Antibody mutations at a helical face of a Thermomonas PqqD family protein

The site on this PqqD family protein from Thermomonas sp. posed a problem of mixed chemistry. Its helices and neighboring strands set nonpolar side chains among aspartates and arginines, so a binder had to cover greasy surface while accommodating charges of both signs.

Target sequence: MEHRRLRRSPDALATQVDGDIMMLVLSTGMYHSLSGVAARIWEVLETPSTLDEISARIAEEYGVSLEQCRMDTQAFLADLSRAGLVDDFA

Starting antibody Fv: VH: EVQLVESGGGLVQPDGSLRLSCAVSGYTIGINQTLNWIRQTPGKGLEWVASVLAYGWEDYNPSVKGRITISRDGSKNTFYLQMNSLRAEDTAVYYCAKEDVEGFIFWMDVWGQGTLVTVSS VL: DIQLTQSPSSLSASVGDRVTITCRASKSLIFFGNNQLNWYQQKPGRAPKLLIYAASNLQSGVPSRFSGSGSGTDFTLTISSLQPEDFATYYCQQSKGSLLTFGQGTKVEIK

This is the structural model for those sequences.
Amino acid sequence: MEHRRLRRSPDALATQVDGDIMMLVLSTGMYHSLSGVAARIWEVLETPSTLDEISARIAEEYGVSLEQCRMDTQAFLADLSRAGLVDDFA
Amino acid sequence: EVQLVESGGGLVQPDGSLRLSCAVSGYTIGINQTLNWIRQTPGKGLEWVASVLAYGWEDYNPSVKGRITISRDGSKNTFYLQMNSLRAEDTAVYYCAKEDVEGFIFWMDVWGQGTLVTVSS
Amino acid sequence: DIQLTQSPSSLSASVGDRVTITCRASKSLIFFGNNQLNWYQQKPGRAPKLLIYAASNLQSGVPSRFSGSGSGTDFTLTISSLQPEDFATYYCQQSKGSLLTFGQGTKVEIK
Repeated sequence: MEHRRLRRSPDALATQVDGDIMMLVLSTGMYHSLSGVAARIWEVLETPSTLDEISARIAEEYGVSLEQCRMDTQAFLADLSRAGLVDDFA
Repeated sequence: EVQLVESGGGLVQPDGSLRLSCAVSGYTIGINQTLNWIRQTPGKGLEWVASVLAYGWEDYNPSVKGRITISRDGSKNTFYLQMNSLRAEDTAVYYCAKEDVEGFIFWMDVWGQGTLVTVSS
Repeated sequence: DIQLTQSPSSLSASVGDRVTITCRASKSLIFFGNNQLNWYQQKPGRAPKLLIYAASNLQSGVPSRFSGSGSGTDFTLTISSLQPEDFATYYCQQSKGSLLTFGQGTKVEIK
């Protein structure tokens, strides 16, 4: 994961509702909802980004340690990838 | 040693509600901790029900159609499964299982003992 | 949805036998270069116990007589010399998608 640049999957449709992000994965028909830090990370992924780029931005915006933020963000990016919401940007 | 203990199962009427608990010991629940609820019908296989994922993201099996809500309470080191509008097909043993991740590899290494939910028909 | 079909559904074997259980996935389970297939053992009245993760990695504390192999859509759990405590039901499980699914199980019984 460390060297991978990740992007929003073209298979995911997303819309913002009251500060949350509602998403549909077209190939599975699964719905998802993101809020808080999760929603903010999705916004950052408008531009294909690495774990380190995302973690640095989130750690600064929320005033948390970079090390903890990196661990939390890594777990979240893995979750997004398995859900088909994020994939590898060559 | 990580341990998970489910509680809150029992006999319930159709359209009734139950809240299951998964008490965690051996580690402190953080925002990167993933917990799955898995159910097993007597004589059937295993079915994933819901997950609490990193950053509080929640994911649900479509088969539970918004009748089920998963949550965590870090102050009590406990995960919950709120089940509403219960049906006969929801009768099962409910397990909580801790999911670990490394890179993009996922596995469930610690399971609770299970709690039985019986919905009378 | 990714469907997992185990074979056989049940088998009878003697202590000391070599046992082979297969799991076939409806789609490739390769995800970021790794096979997202796990194996669990379940005894009556007990929770499942992890044996093998990512197709071939032996979980800590699991006896070395258990091994996993395969890739893509076809996977095998092998017990090299069956022991009395190995009579149980075995499940494969995939973690490639967020909709986690399990095989129907393979019951291993005393002959």

All structures and outcomes here came from computational prediction and evaluation of the interface, not from measurement. Numbering runs sequentially along each chain. Antibody residues are marked heavy or light, and all others belong to the target. Each design was made from the running best and compared with it.

Design 1. Heavy isoleucine 31 to alanine was predicted to be advantageous and became the running best. The smaller CDR-H1 side chain still rested against Asp72, although heavy Asn32 lost its hydrogen bond to that aspartate. The contacts did not explain the gain, but a bulky hydrocarbon may have been a poor neighbor for a carboxylate.

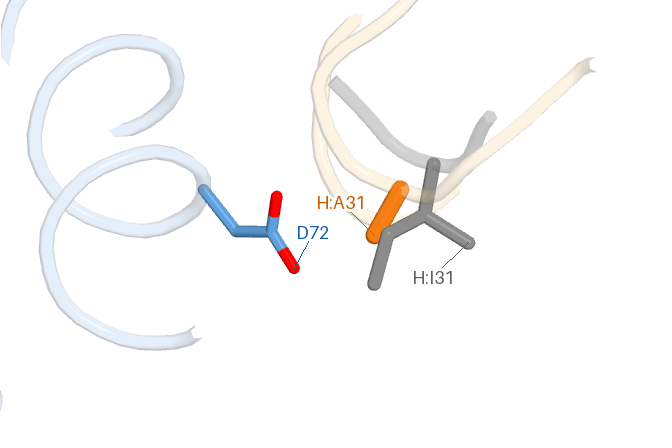
Heavy isoleucine 31 to alanine beside Asp72, with the old side chain gray, the new one orange and target residues blue. Here and below, any dashes link polar atoms that lie close in one sampled model; some don't hold up in repeat predictions, and the text doesn't count them.

Design 2. Heavy leucine 53 to asparagine was computed to be strongly unfavorable. In CDR-H2, leucine had lain against Asp79, which asparagine only grazed. Hydrogen bonds appeared elsewhere, but heavy Ala54 left Ala75, suggesting that leucine's bulk had helped seat the loop.

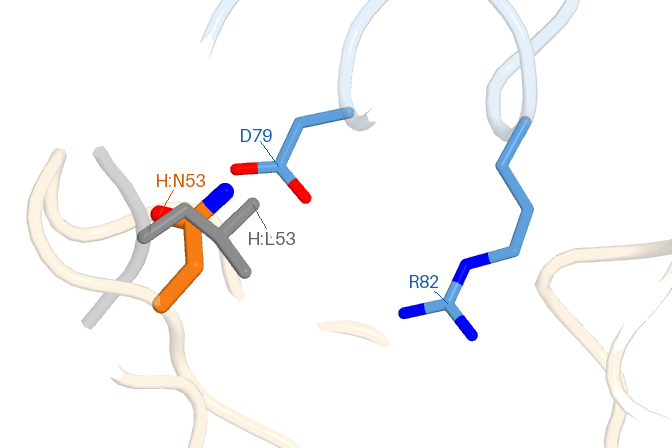
Heavy leucine 53 to asparagine, with Asp79 and Arg82.

Design 3. Heavy tyrosine 55 to methionine was predicted to be severely damaging. This CDR-H2 tyrosine had contacted Val37, Ala38, Ile41, Asp72, Thr73 and Phe76, and hydrogen-bonded to Thr73. Methionine kept only Phe76, so nonpolar character apparently could not replace a broad ring with a polar tip.

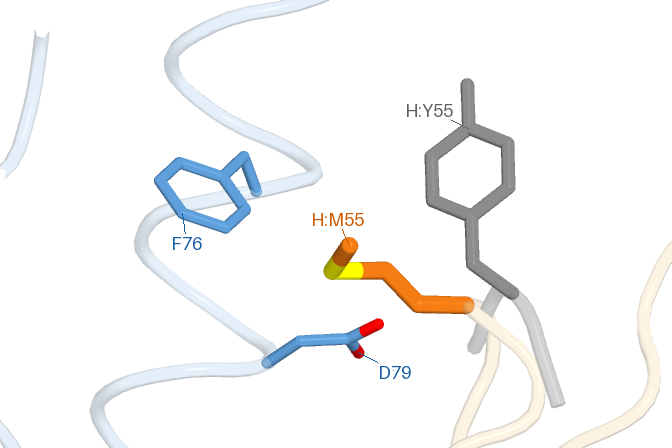
Heavy tyrosine 55 to methionine near Phe76 and Asp79, with the old binder laid onto the new pose.

Design 4. Light phenylalanine 31 to leucine was computed to be unfavorable. The CDR-L1 ring had covered Ser81 and Arg82, whereas leucine reached only Arg82, and light Phe32 also lost Ser81. A flat aromatic face probably spanned this stretch better than a branched chain.

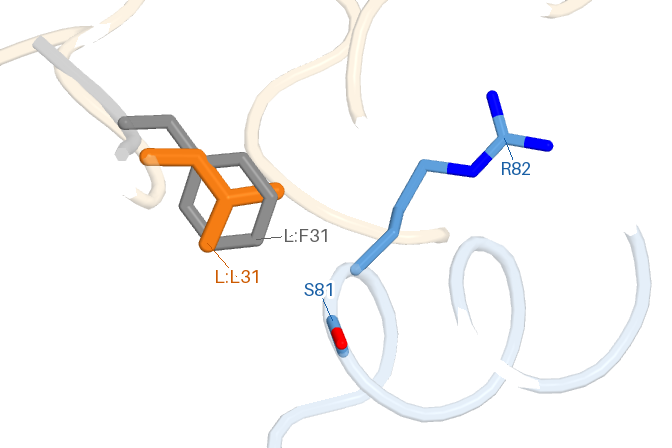
Light phenylalanine 31 to leucine, with Ser81 and Arg82.

Design 5. For heavy tyrosine 55 to glutamine, the prediction was strongly unfavorable. Glutamine touched Phe76 and Asp79 and made a backbone hydrogen bond to Asp79, but the binder moved, and the tyrosine's other contacts disappeared. Like methionine, this flexible chain seemed unable to fill the ring's space.

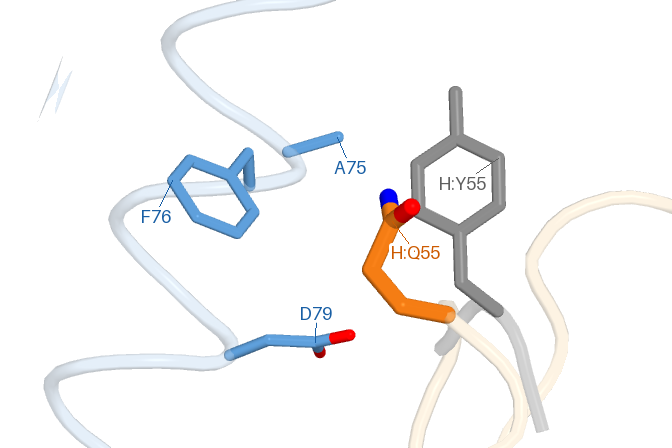
Heavy tyrosine 55 to glutamine near Ala75, Phe76 and Asp79, with the old binder laid onto the new pose.

Design 6. Heavy phenylalanine 106 to methionine was predicted to be highly damaging. The CDR-H3 ring had bridged Ala78 and Arg82, and methionine retained only the arginine. Heavy Ala54 also lost its backbone hydrogen bond to Asp79, hinting that the ring supported the fit beyond its own loop.

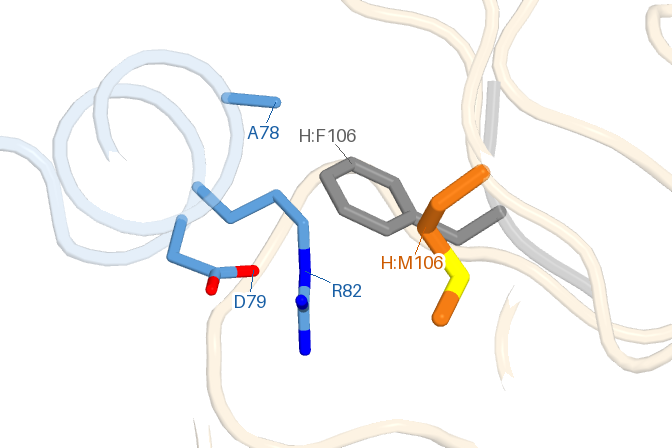
Heavy phenylalanine 106 to methionine, with Ala78, Asp79 and Arg82.

Design 7. Heavy asparagine 32 to threonine was computed to be very unfavorable. Threonine kept this CDR-H1 position against Asp72 and added a hydrogen bond to it, while heavy Ala31 lost contact there. Its branching may have disturbed the loop, though the contacts hardly accounted for so large a penalty.

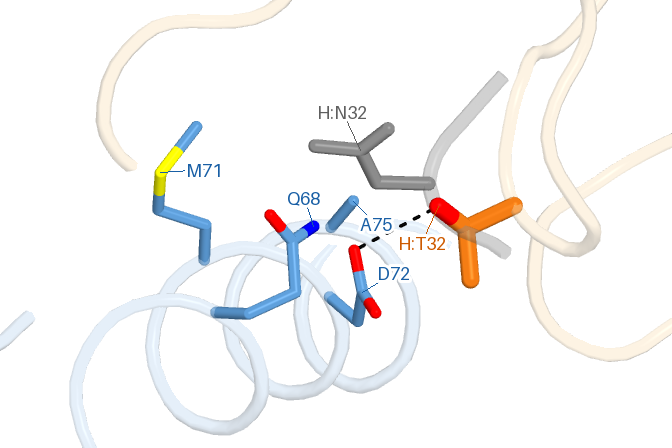
Heavy asparagine 32 to threonine, with Gln68, Met71, Asp72 and Ala75.

Design 8. Heavy phenylalanine 106 to tyrosine was predicted to be severely damaging. Phenylalanine had fitted against Ala78 and Arg82, but the variant could not be placed reliably on the target. The added hydroxyl may have lacked room or a partner, though no contacts were available to test this.

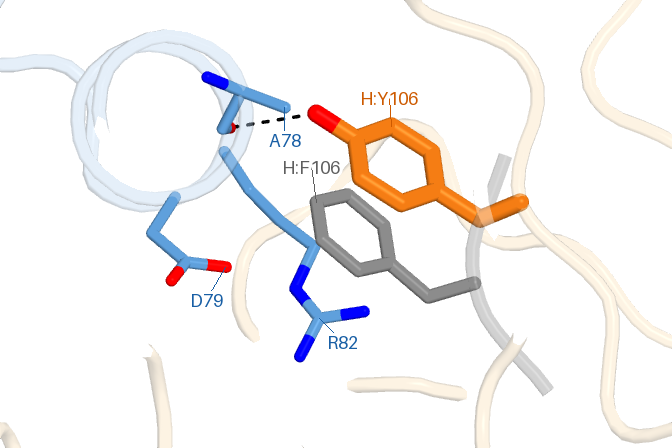
Heavy phenylalanine 106 to tyrosine, with Ala78, Asp79 and Arg82.

Design 9. Light serine 95 to histidine gave a strongly unfavorable computed result. In CDR-L3, serine had only brushed Arg82. Histidine lay against it, while heavy Ala31 lost Asp72. The ring possibly crowded an arginine already engaged by both chains.

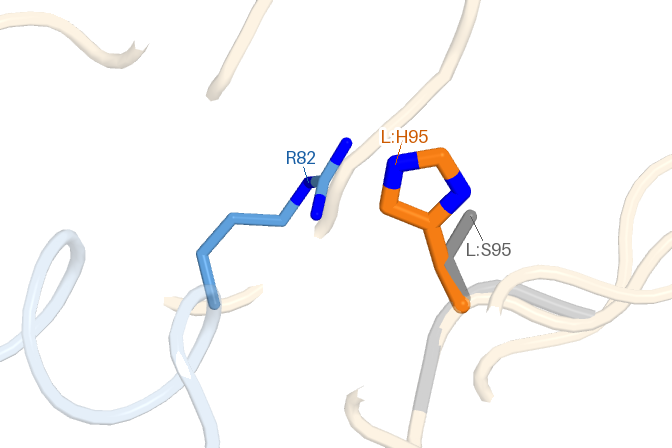
Light serine 95 to histidine beside Arg82, with the old binder laid onto the new pose.

Design 10. Heavy phenylalanine 106 to tryptophan was predicted to be highly damaging. As with tyrosine, no dependable bound arrangement emerged. Together with the methionine result, this suggested that the space by Ala78 and Arg82 called for a flat ring no larger than phenylalanine's.

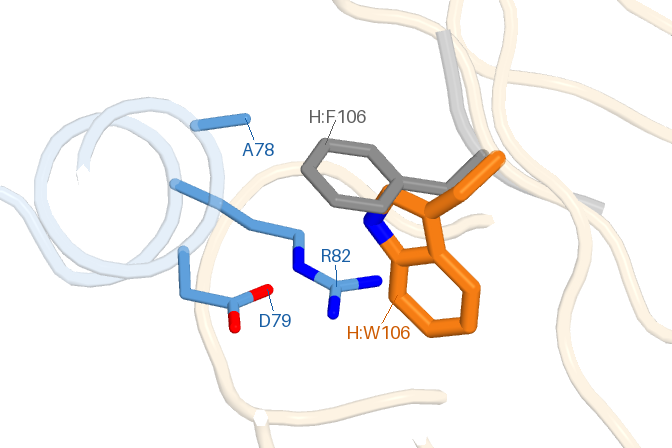
Heavy phenylalanine 106 to tryptophan near Ala78, Asp79 and Arg82, with the variant laid onto the earlier design's pose.

Design 11. Heavy alanine 54 to isoleucine was computed to be strongly unfavorable. Alanine had nestled against Ala75 and Phe76. Isoleucine lost both and leaned on Asp79, keeping the backbone hydrogen bond there, while heavy Tyr55 let go of Thr73. The extra bulk probably held CDR-H2 away from the helix.

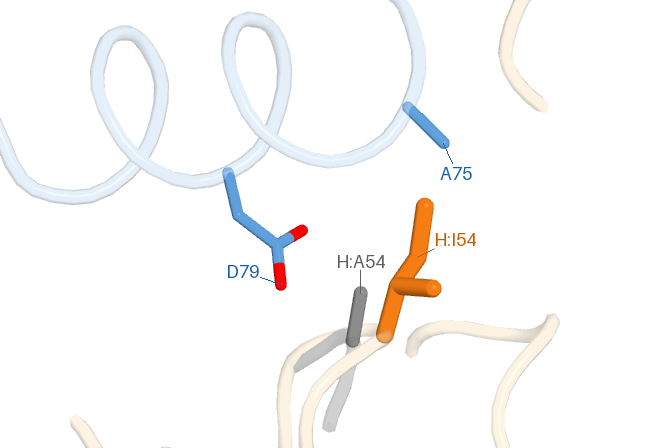
Heavy alanine 54 to isoleucine near Ala75 and Asp79, with the old binder laid onto the new pose.

Design 12. Heavy phenylalanine 104 to tryptophan was predicted to be severely damaging. At this CDR-H3 position, tryptophan kept Met1, Ala78 and Ser81 but traded Arg4 for Leu6, and the heavy Gly103 backbone gained a hydrogen bond to Gln74. These contacts left the penalty unexplained, although the larger ring may have strained the loop.

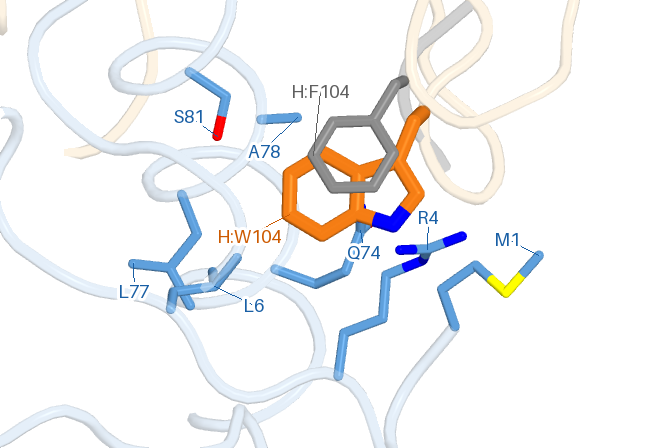
Heavy phenylalanine 104 to tryptophan, with Met1, Arg4, Leu6, Gln74, Leu77, Ala78 and Ser81.

Design 13. Heavy asparagine 32 to aspartate was computed to be very unfavorable. Asparagine had sat against Asp72, whereas aspartate found no lasting contact and the binder settled differently. Repulsion between the carboxylates was a likely cause. Since threonine had also fared poorly, the position appeared sensitive to shape as well as charge.

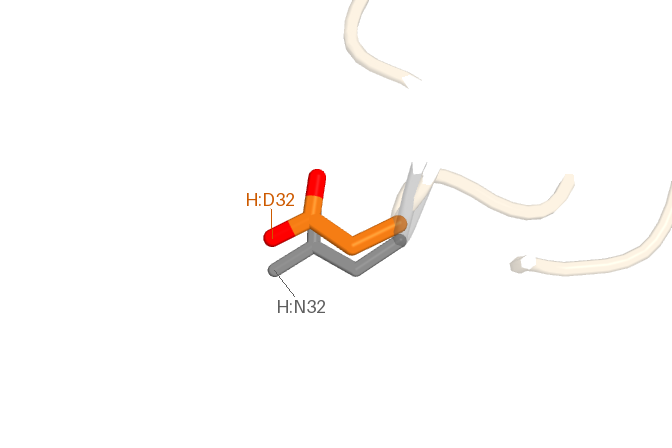
Heavy asparagine 32 to aspartate, with the old binder laid onto the new pose and no target residue near enough to draw.

Design 14. Heavy threonine 34 to isoleucine was predicted to be damaging. The CDR-H1 threonine had skimmed Asp79, and isoleucine only skimmed Asp79 and Arg82. The binder was displaced, gaining hydrogen bonds from heavy Asn36 and heavy Ser51 to Arg82 but losing contacts from heavy Ala31 and heavy Asn32 to Asp72 and from heavy Ala54 to Ala75. That exchange apparently cost more than it returned.

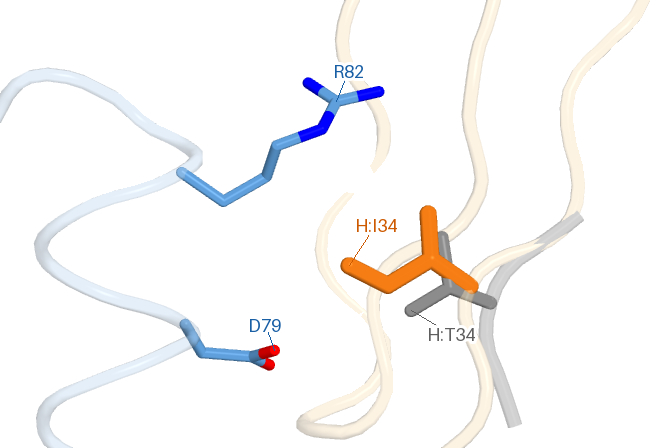
Heavy threonine 34 to isoleucine near Asp79 and Arg82, with the old binder laid onto the new pose.

Design 15. Heavy glutamate 58 to lysine was computed to be favorable and became the running best, joining heavy Ala31. Neither side chain at this CDR-H2 position touched the target consistently. Heavy Asn32 regained its hydrogen bond to Asp72, while heavy Tyr55 lay less closely against Thr73 but stayed hydrogen-bonded to it. Reversing the charge may have suited the acidic target from a distance.

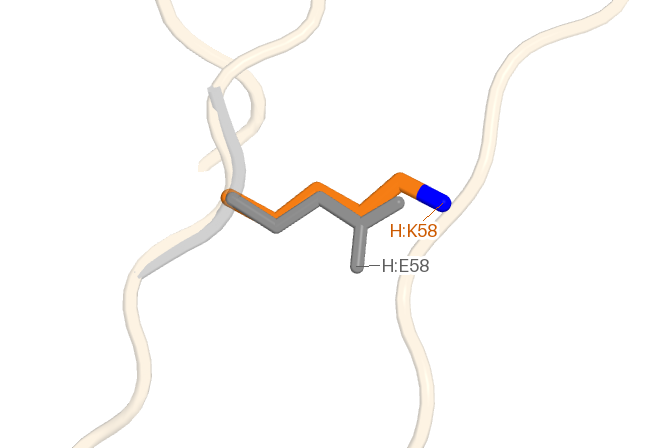
Heavy glutamate 58 to lysine, with no target residue near enough to draw.

Design 16. Heavy phenylalanine 104 to methionine was predicted to be tolerated, with essentially no change, and was not carried forward. Methionine retained Met1, Ala78 and Ser81 and lost Arg4. Because tryptophan had also lost Arg4, its penalty more likely reflected size or shape than that missing contact.

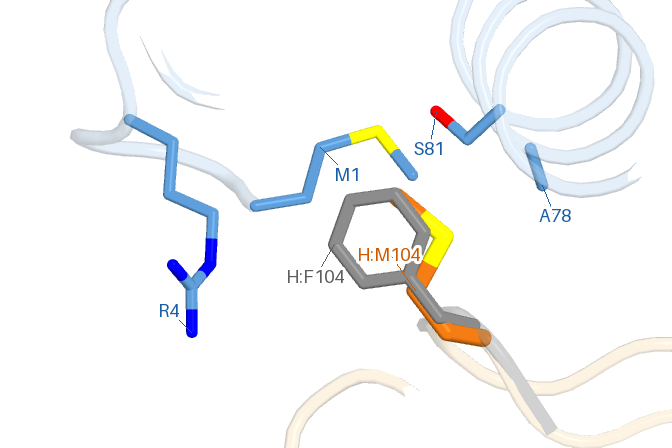
Heavy phenylalanine 104 to methionine, with Met1, Arg4, Ala78 and Ser81.

The best overall was design 15, carrying heavy isoleucine 31 to alanine and heavy glutamate 58 to lysine. It was predicted to be far better than the start, with a confidently modelled interface.

Final sequence: VH: EVQLVESGGGLVQPDGSLRLSCAVSGYTIGANQTLNWIRQTPGKGLEWVASVLAYGWKDYNPSVKGRITISRDGSKNTFYLQMNSLRAEDTAVYYCAKEDVEGFIFWMDVWGQGTLVTVSS VL: DIQLTQSPSSLSASVGDRVTITCRASKSLIFFGNNQLNWYQQKPGRAPKLLIYAASNLQSGVPSRFSGSGSGTDFTLTISSLQPEDFATYYCQQSKGSLLTFGQGTKVEIK

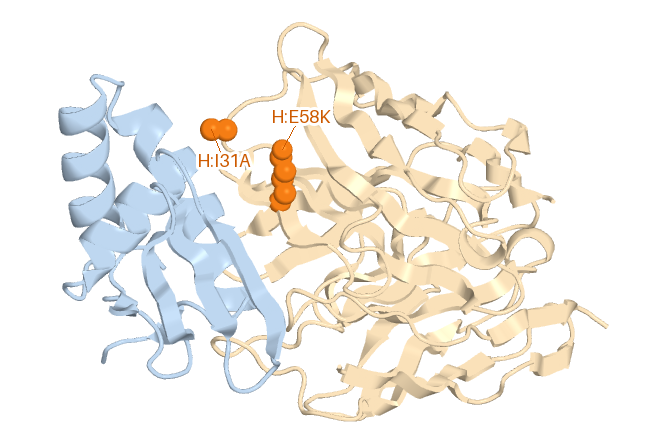
The final complex, with the target pale blue, the binder pale orange and side chains that differ from the start as orange spheres.

The predictions favored closely fitted side chains along the target helix from Asp72 to Ala83. In CDR-H2, that meant heavy Tyr55 reaching Val37, Ile41 and Phe76 and hydrogen-bonding to Thr73, small heavy Ala54 against the helix, and heavy Leu53 beside Asp79. Heavy Trp57 covered a broad patch including Leu34, Phe76, Leu80 and Leu85, but was never varied. Near Arg82, the models preferred phenylalanine at heavy 106 and light 31 and a small serine at light 95. The heavy Glu99 salt bridge and light Ser98 backbone hydrogen bond to that arginine also went untested. Heavy 104 accepted a medium-sized nonpolar residue, either phenylalanine or methionine.

Beside Asp72, the predictions favored alanine at heavy 31 and asparagine at heavy 32, and away from direct contact, lysine over glutamate at heavy 58. They disfavored an acid facing Asp72, flexible replacements for heavy Tyr55 or heavy Phe106, and added bulk at heavy 34, 54, 104 or 106 or light 95. New hydrogen bonds did not compensate when the existing fit was disturbed.